# Designing a nanobody against uridylate kinase

The nanobody covers a surface of uridylate kinase built mainly from helices and loops, where glycine-rich stretches lie among threonines, aromatic rings and charged side chains.

Target sequence: MKYKRILLKLSGEALVGEKGSGIDPEILIKYSNEIKKAYDKGVEIAIVIGGGNIYRGFNNEYKIDRVQGDYMGMLATLINGLALQNTLENIGIPTRLQSAINVNKVAEPYIKRKAIRHLDKKRIVIFSAGTGNPYFTTDSAAVLRAIEIEADVILKGTRVDGIYNDDPNKNSKAFKFEKITFNEAINKGLKIMDTTAFTLSHENNLPIIVFDMNQENNLIRVLNGENIGTLVNL

Starting nanobody: EVQLVESGGGLVQPGGSLRLSCTASGMDFEYNPMGWYRQAPGNQRELAATILPGGRTLYADSVKGRFTISRDKNTVYLQMNSLKPEDTAVYYCHLEVGYAWEPSIHYWGQGTQVTVSS

Folding the sequences together gives this model.
């Protein structure tokens, strides 16, 4: 495999499936089976999953304090983390859930050295509750955790097959980048991650691959070095 | 409601200087990246400069050393020195608002024209 230790960033919104909100068990099973293909090849895997299927903020008629909203979003990621942990363990993958907000009955506190030990022992680690701090995105948390565990690459599993120069739905001549440097992406203003997360990855020489997680075998194909998404590197 | 109001564009000779300003309203945006993108006729919108929370700055290669971005809370400034004809573009103020549960939302100003010609 091209990469020995990865951070896999997954969308919480993808867990909705056809249900409109919440967690579709069929999507959890599908993702867990794809993850198992990589795990069985000996890849060390850490996961960050979002919370948008459970909490997306409120409409304009209801005001929520920004800090309260961010904590609700962080807790939503913990719920998704629990569901994913259960599904991965049901298919025989030892999995540990860590949380940046202490909820000791359901998750370990996030501790860097313990996370690394879990990965060394071939356990999957799921990081939940983001950084534990308001004003930070799940993408920022994913980059921070990837740096802390010394991951080789961040894999951003999305519904799109990569990053385009323009919106392919509006411009028939839009093309997908197979590879682009951080500096080129910055100069072009491409929206791969929030700017803070992207800059942190750039400063730490941590490559990012964006790929379509919903296409069967794409995770293992990316790990085999196939050019099926967009690679962002130095 | 988030609104971005730009000012400071205009016509200037090559080698001249301009200072753009943009104020974001609706909330306190101290912890959000703000910056400037530009679009010349026939081209796609591209970064000029961004300032992150804590003061870290990013510049497009084409403007490094000539442009300086700075910030006072919700107001961002772009000092443009040693202007060249290729800097001619509409300059758009940009605000990025990220949340713990969703991808960032991007807000854009109406744009201010900068023209560099003899």

All structures and outcomes here are computed predictions, not measurements. Each variant is compared with the parent, the best design so far. Residues are numbered sequentially along each chain rather than by an antibody scheme, and CDR1 to CDR3 are the binder's recognition loops.

## 1. E96H and Y99Q

What is the binding verdict on E96H with Y99Q?

Prediction: Unfavorable, with much weaker binding. In the parent's CDR3, Glu96 hydrogen-bonds to the side chain and backbone of target Thr195, and Tyr99 rests against target Arg66. The variant cannot be placed reliably on the target, perhaps because it loses these anchors.

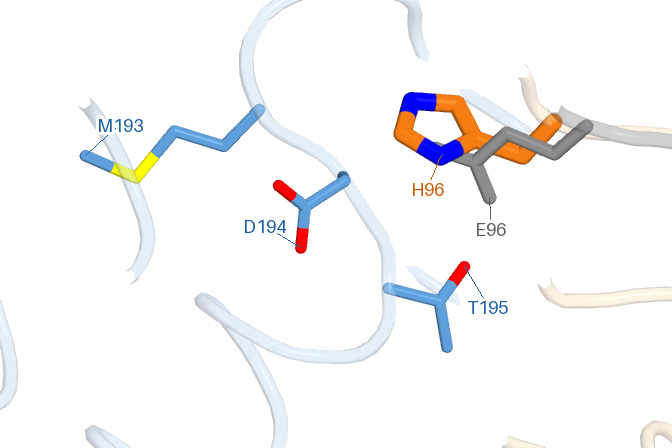
E96H beside target Asp194 and Thr195, with the old side chain gray, the new one orange and target residues blue. These views use one predicted model apiece and draw its polar contacts as dashes; the text follows the consensus of the predictions, so the two can differ.

## 2. L58W and H94A

Is binding gained or reduced with L58W and H94A?

Prediction: Greatly reduced. Binder Leu58 in CDR2 only grazes target Thr195 and Thr199, as binder His94 does target Lys191. No dependable complex emerges, and such slight contacts do not explain why.

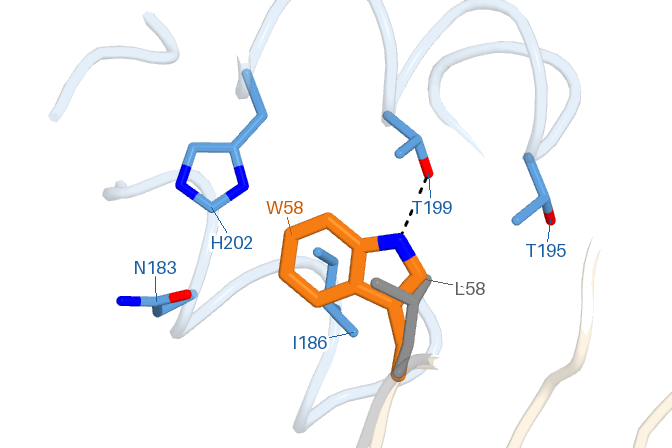
L58W near target Ile186, Thr195 and Thr199.

## 3. P33A and S104G

True or false: P33A with S104G changes binding very little.

Prediction: False; binding deteriorates. CDR1 position 33 gives up its light contact with target Thr195 and Thr196, and CDR3 position 104 no longer reaches target Asp194. Both changes allow more backbone freedom, which may loosen the loops.

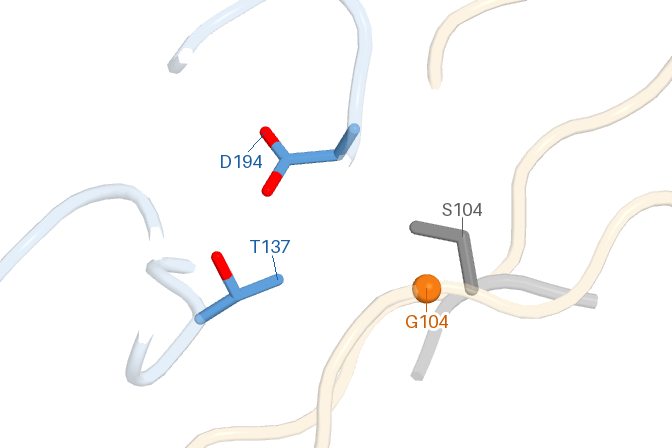
S104G near target Thr137 and Asp194.

## 4. L58Y and G98Q

Does L58Y with G98Q help, hurt or make no difference?

Prediction: It hurts badly. The parent's Gly98, in CDR3, hydrogen-bonds through its backbone to target Arg66, but the variant has no trustworthy placement to compare. A second setback with an aromatic at binder position 58 suggests limited room there, though Gln98 could also be responsible.

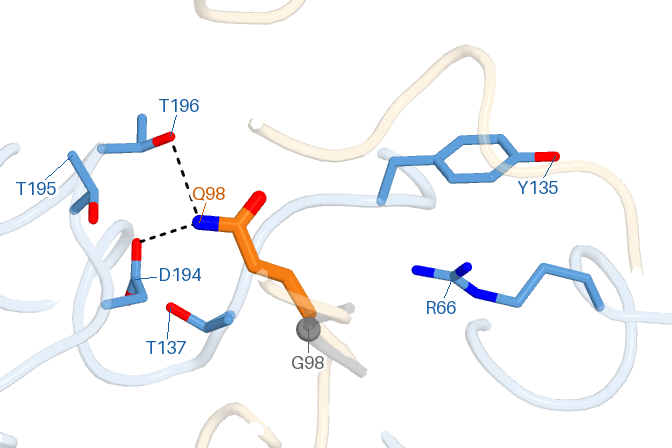
G98Q near target Arg66, Thr137 and Asp194.

## 5. P53T and A100V

Should the variant with P53T and A100V bind worse than the parent, better or about the same?

Prediction: Worse. Binder Pro53 in CDR2 skims target Thr196, whereas threonine hydrogen-bonds to it and meets target Phe136. In CDR3, Val100 keeps alanine's contact with target Asp70 and adds target Gly73 and Thr138. These extra contacts leave the decline unexplained.

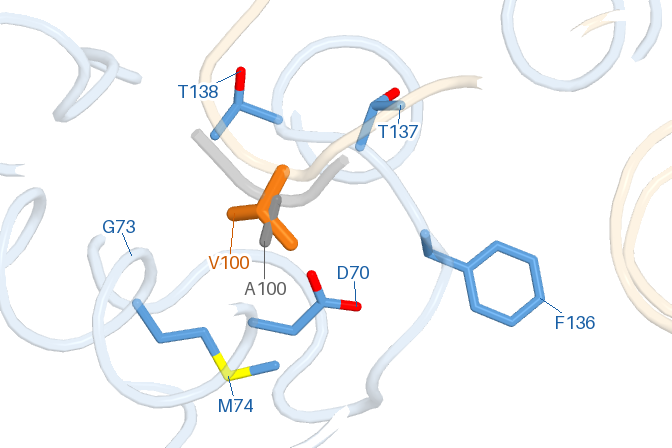
A100V near target Asp70, Gly73 and Thr138.

## 6. R56K and G98L

Which way does binding move with R56K and G98L?

Prediction: Upward, and both changes are carried forward. In CDR2, Lys56 preserves arginine's salt bridge to target Glu203 and leans on target Thr199. Binder Leu98 keeps the backbone bond to target Arg66 while settling against target Thr137 and Asp194, plausibly filling space that glycine leaves empty. Either change could drive the gain.

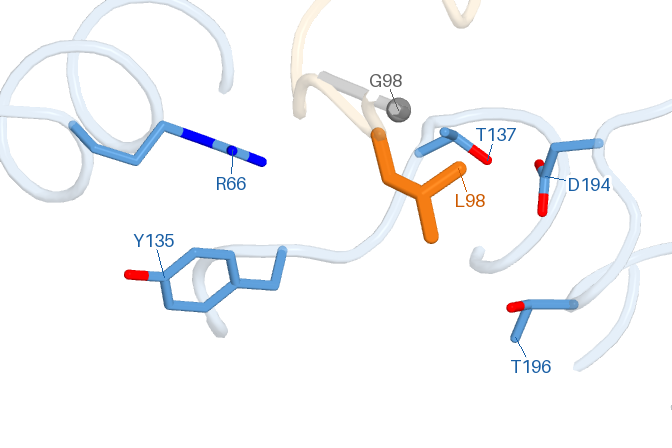
G98L near target Arg66, Thr137 and Asp194.

## 7. Y31Q and L52P

What is the verdict on Y31Q with L52P?

Prediction: Unfavorable, with far weaker binding. CDR1 position 31 still meets target Tyr135, but binder Pro52 loses leucine's contacts with target Thr195 and Thr199. The salt bridge from binder Lys56 to target Glu203 also disappears, suggesting that proline distorts CDR2.

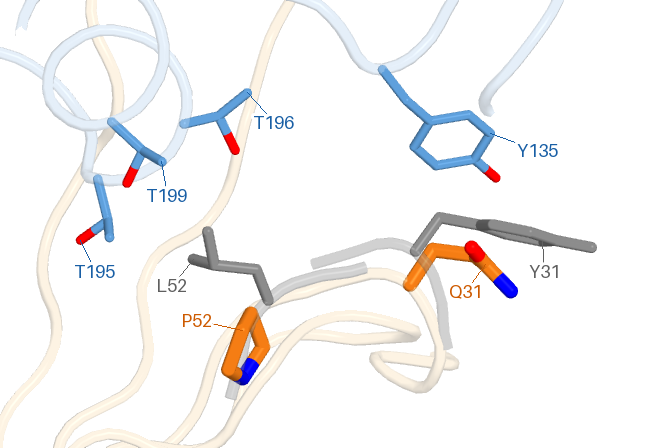
L52P and Y31Q near target Tyr135, Thr195 and Thr199.

## 8. P53L and S104I

Is binding gained or reduced with P53L and S104I?

Prediction: Sharply reduced. Both positions start with only faint contacts; now binder Leu53 lies against target Tyr135 and Phe136, and binder Ile104 against target Asp194. However, the binder's framework residues Tyr37 and Asp61 lose hydrogen bonds to the target, so the added bulk may shift the whole nanobody.

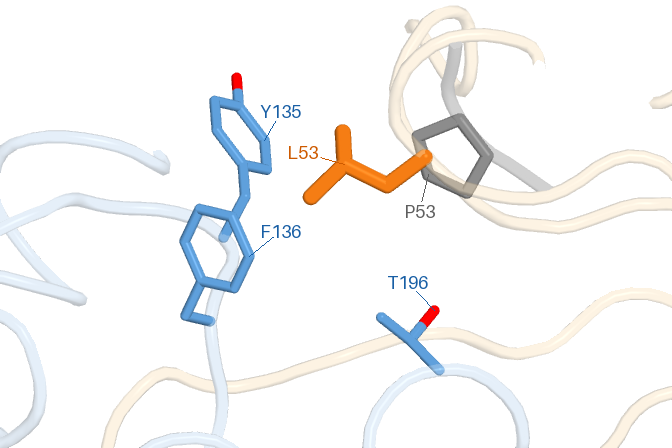
P53L near target Tyr135, Phe136 and Thr196.

## 9. L98Q and S104R

True or false: L98Q with S104R changes binding very little.

Prediction: False; binding deteriorates severely. Binder Gln98 keeps leucine's contact with target Thr137 but loses target Arg66 and Asp194. Binder Arg104 reaches further than serine, bonding to the backbone of target Lys191, but sits close to target Lys156, where like charges probably repel.

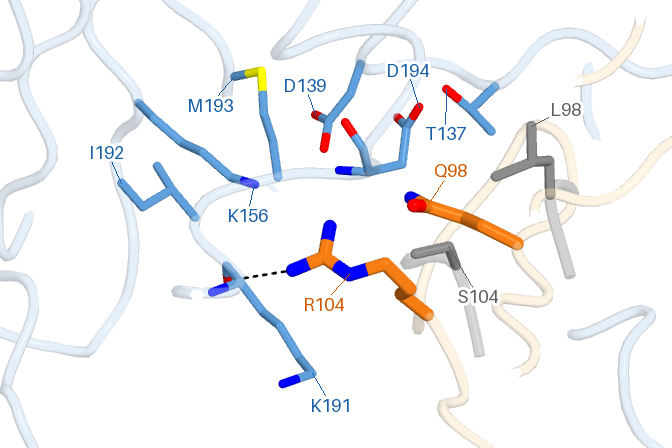
L98Q and S104R near target Thr137, Lys156 and Asp194.

## 10. P33N and H106D

Does P33N with H106D help, hurt or make no difference?

Prediction: It helps, and this variant becomes the parent. Binder Asn33 trades proline's packing against target Thr195 for a hydrogen bond to target Thr196. In CDR3, Asp106 forms a salt bridge with target Lys191, which histidine merely rests against. Binder Glu96 and Ser104 also engage that lysine, so the pair seems to build a better polar network.

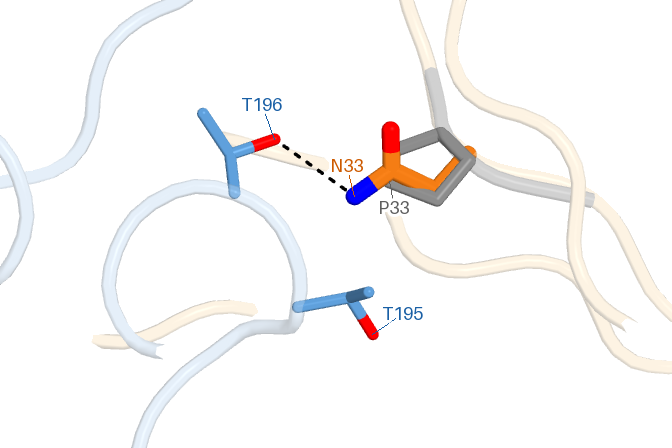
P33N near target Thr195 and Thr196.

## 11. L98Y and E102H

Should the variant with L98Y and E102H bind worse than the parent, better or about the same?

Prediction: About the same, so the parent stays. Binder Tyr98 retains leucine's contacts and adds hydrogen bonds to target Thr196. In CDR3, His102 replaces a like-charge pairing with target Glu13 by a hydrogen bond. Losses may offset this, including the bond from binder Asn33 to target Thr196.

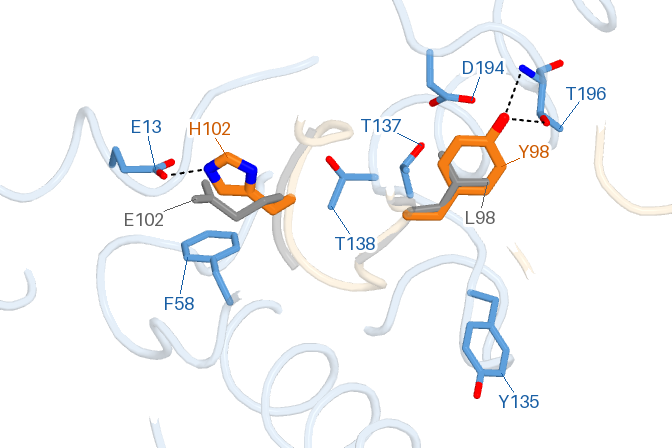
L98Y and E102H near target Glu13, Tyr135 and Thr196.

## 12. Y31W and L98G

Which way does binding move with Y31W and L98G?

Prediction: Downward. Binder Trp31 contacts target Tyr135 as tyrosine does. Binder Gly98 keeps the backbone bond to target Arg66 but gives up packing against target Thr137 and Asp194, the likelier cost.

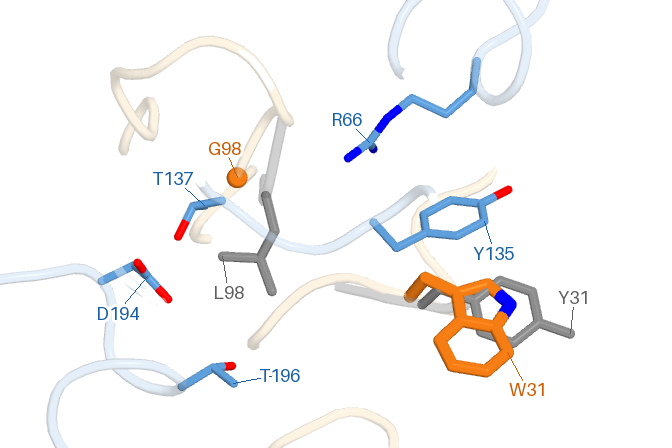
L98G and Y31W near target Tyr135, Thr137 and Asp194.

## 13. L98G and Y99R

What is the verdict on L98G with Y99R?

Prediction: Unfavorable, with weaker binding. Leucine's packing again vanishes, and binder Arg99 only brushes the like-charged target Arg66, on which tyrosine rests. Two declines sharing L98G suggest that the leucine matters, although neither isolates it.

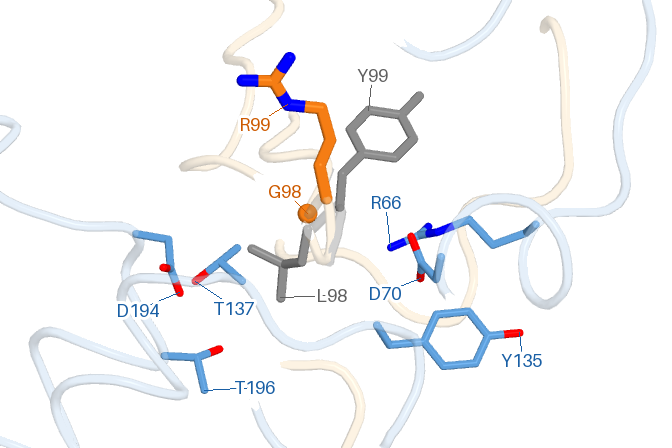
L98G and Y99R near target Arg66, Thr137 and Asp194.

## 14. Y99L and W101Y

Is binding gained or reduced with Y99L and W101Y?

Prediction: Neither; it is essentially unchanged, and the parent stays. Binder position 99 switches from target Arg66 to Phe58. In CDR3, Tyr101 keeps tryptophan's contacts with target Gly51, Tyr55 and Gly73 and bonds to the backbone of target Gly57 and Phe58. Either ring appears to suit this glycine-rich patch.

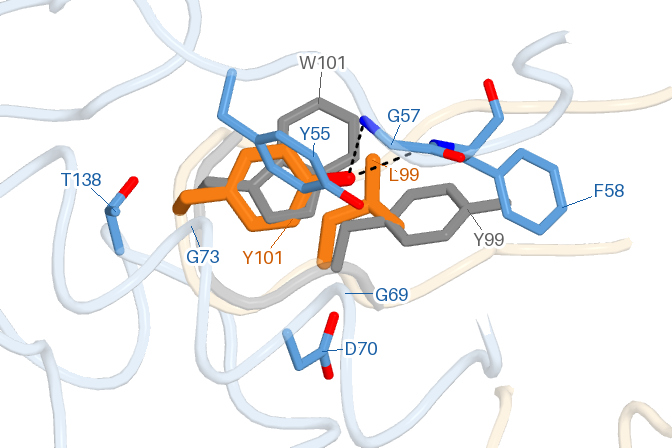
W101Y and Y99L near target Tyr55, Phe58 and Gly73.

## 15. N32E and P103E

True or false: N32E with P103E changes binding very little.

Prediction: False; binding improves, and both changes are kept. In CDR1, Asn32 scarcely reaches target Arg66, whereas Glu32 forms a salt bridge with it and lies against target Tyr135. In CDR3, Glu103 replaces a lightly contacting proline and pairs with target Lys156. Together the new bridges apparently outweigh any repulsion between binder Glu103 and target Asp139.

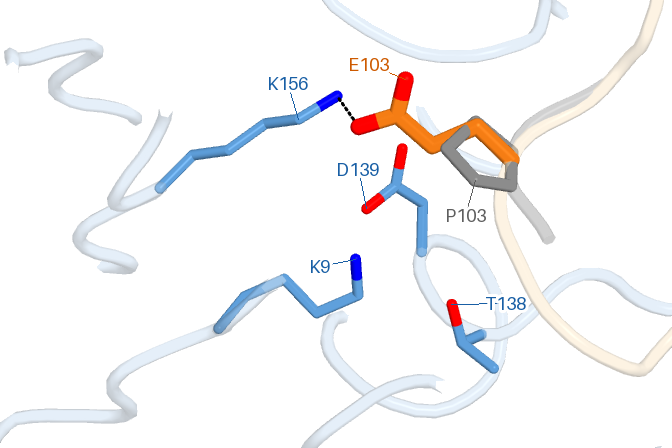
P103E near target Lys9, Asp139 and Lys156.

## What the target wants

Variant 15 is the best design overall. It carries N32E, P33N, R56K, G98L, P103E and H106D, and is predicted to bind far better than the starting nanobody.

Final sequence: EVQLVESGGGLVQPGGSLRLSCTASGMDFEYENMGWYRQAPGNQRELAATILPGGKTLYADSVKGRFTISRDKNTVYLQMNSLKPEDTAVYYCHLEVLYAWEESIDYWGQGTQVTVSS

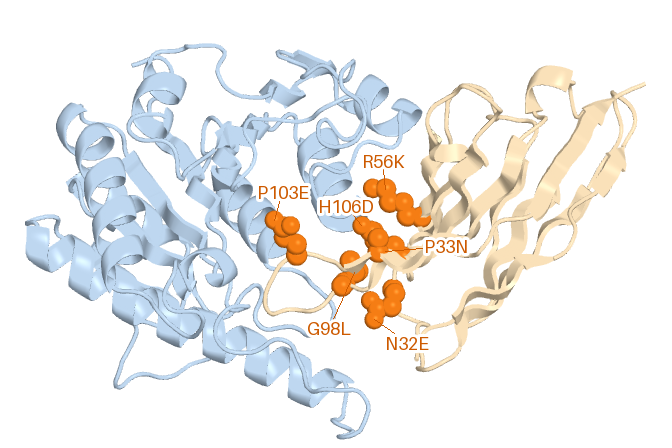
The final complex, with the target pale blue, the binder pale orange and side chains that differ from the start as orange spheres.

The predictions favor complementary charges. Binder Glu32 pairs with target Arg66, binder Glu103 with target Lys156, binder Glu96 and Asp106 with target Lys191, and binder Lys56 with target Glu203. Small polar side chains complete the network, with binder Asn33 bonding to target Thr196 and binder Ser104 to target Lys191.

CDR3 carries much of the modelled packing. Binder position 98 fares best with leucine or tyrosine against target Thr137 and Asp194, and binder position 101 accepts tryptophan or tyrosine beside target Tyr55.

In the binder, the predictions discourage glycine or glutamine at 98, aromatics at 58, proline at 52, arginine near the target's positive charges, and replacing Pro53, Glu96 or Ser104. Because the changes come in pairs, each preference is an inference. Extra contacts alone do not assure a predicted gain, especially when they displace existing ones.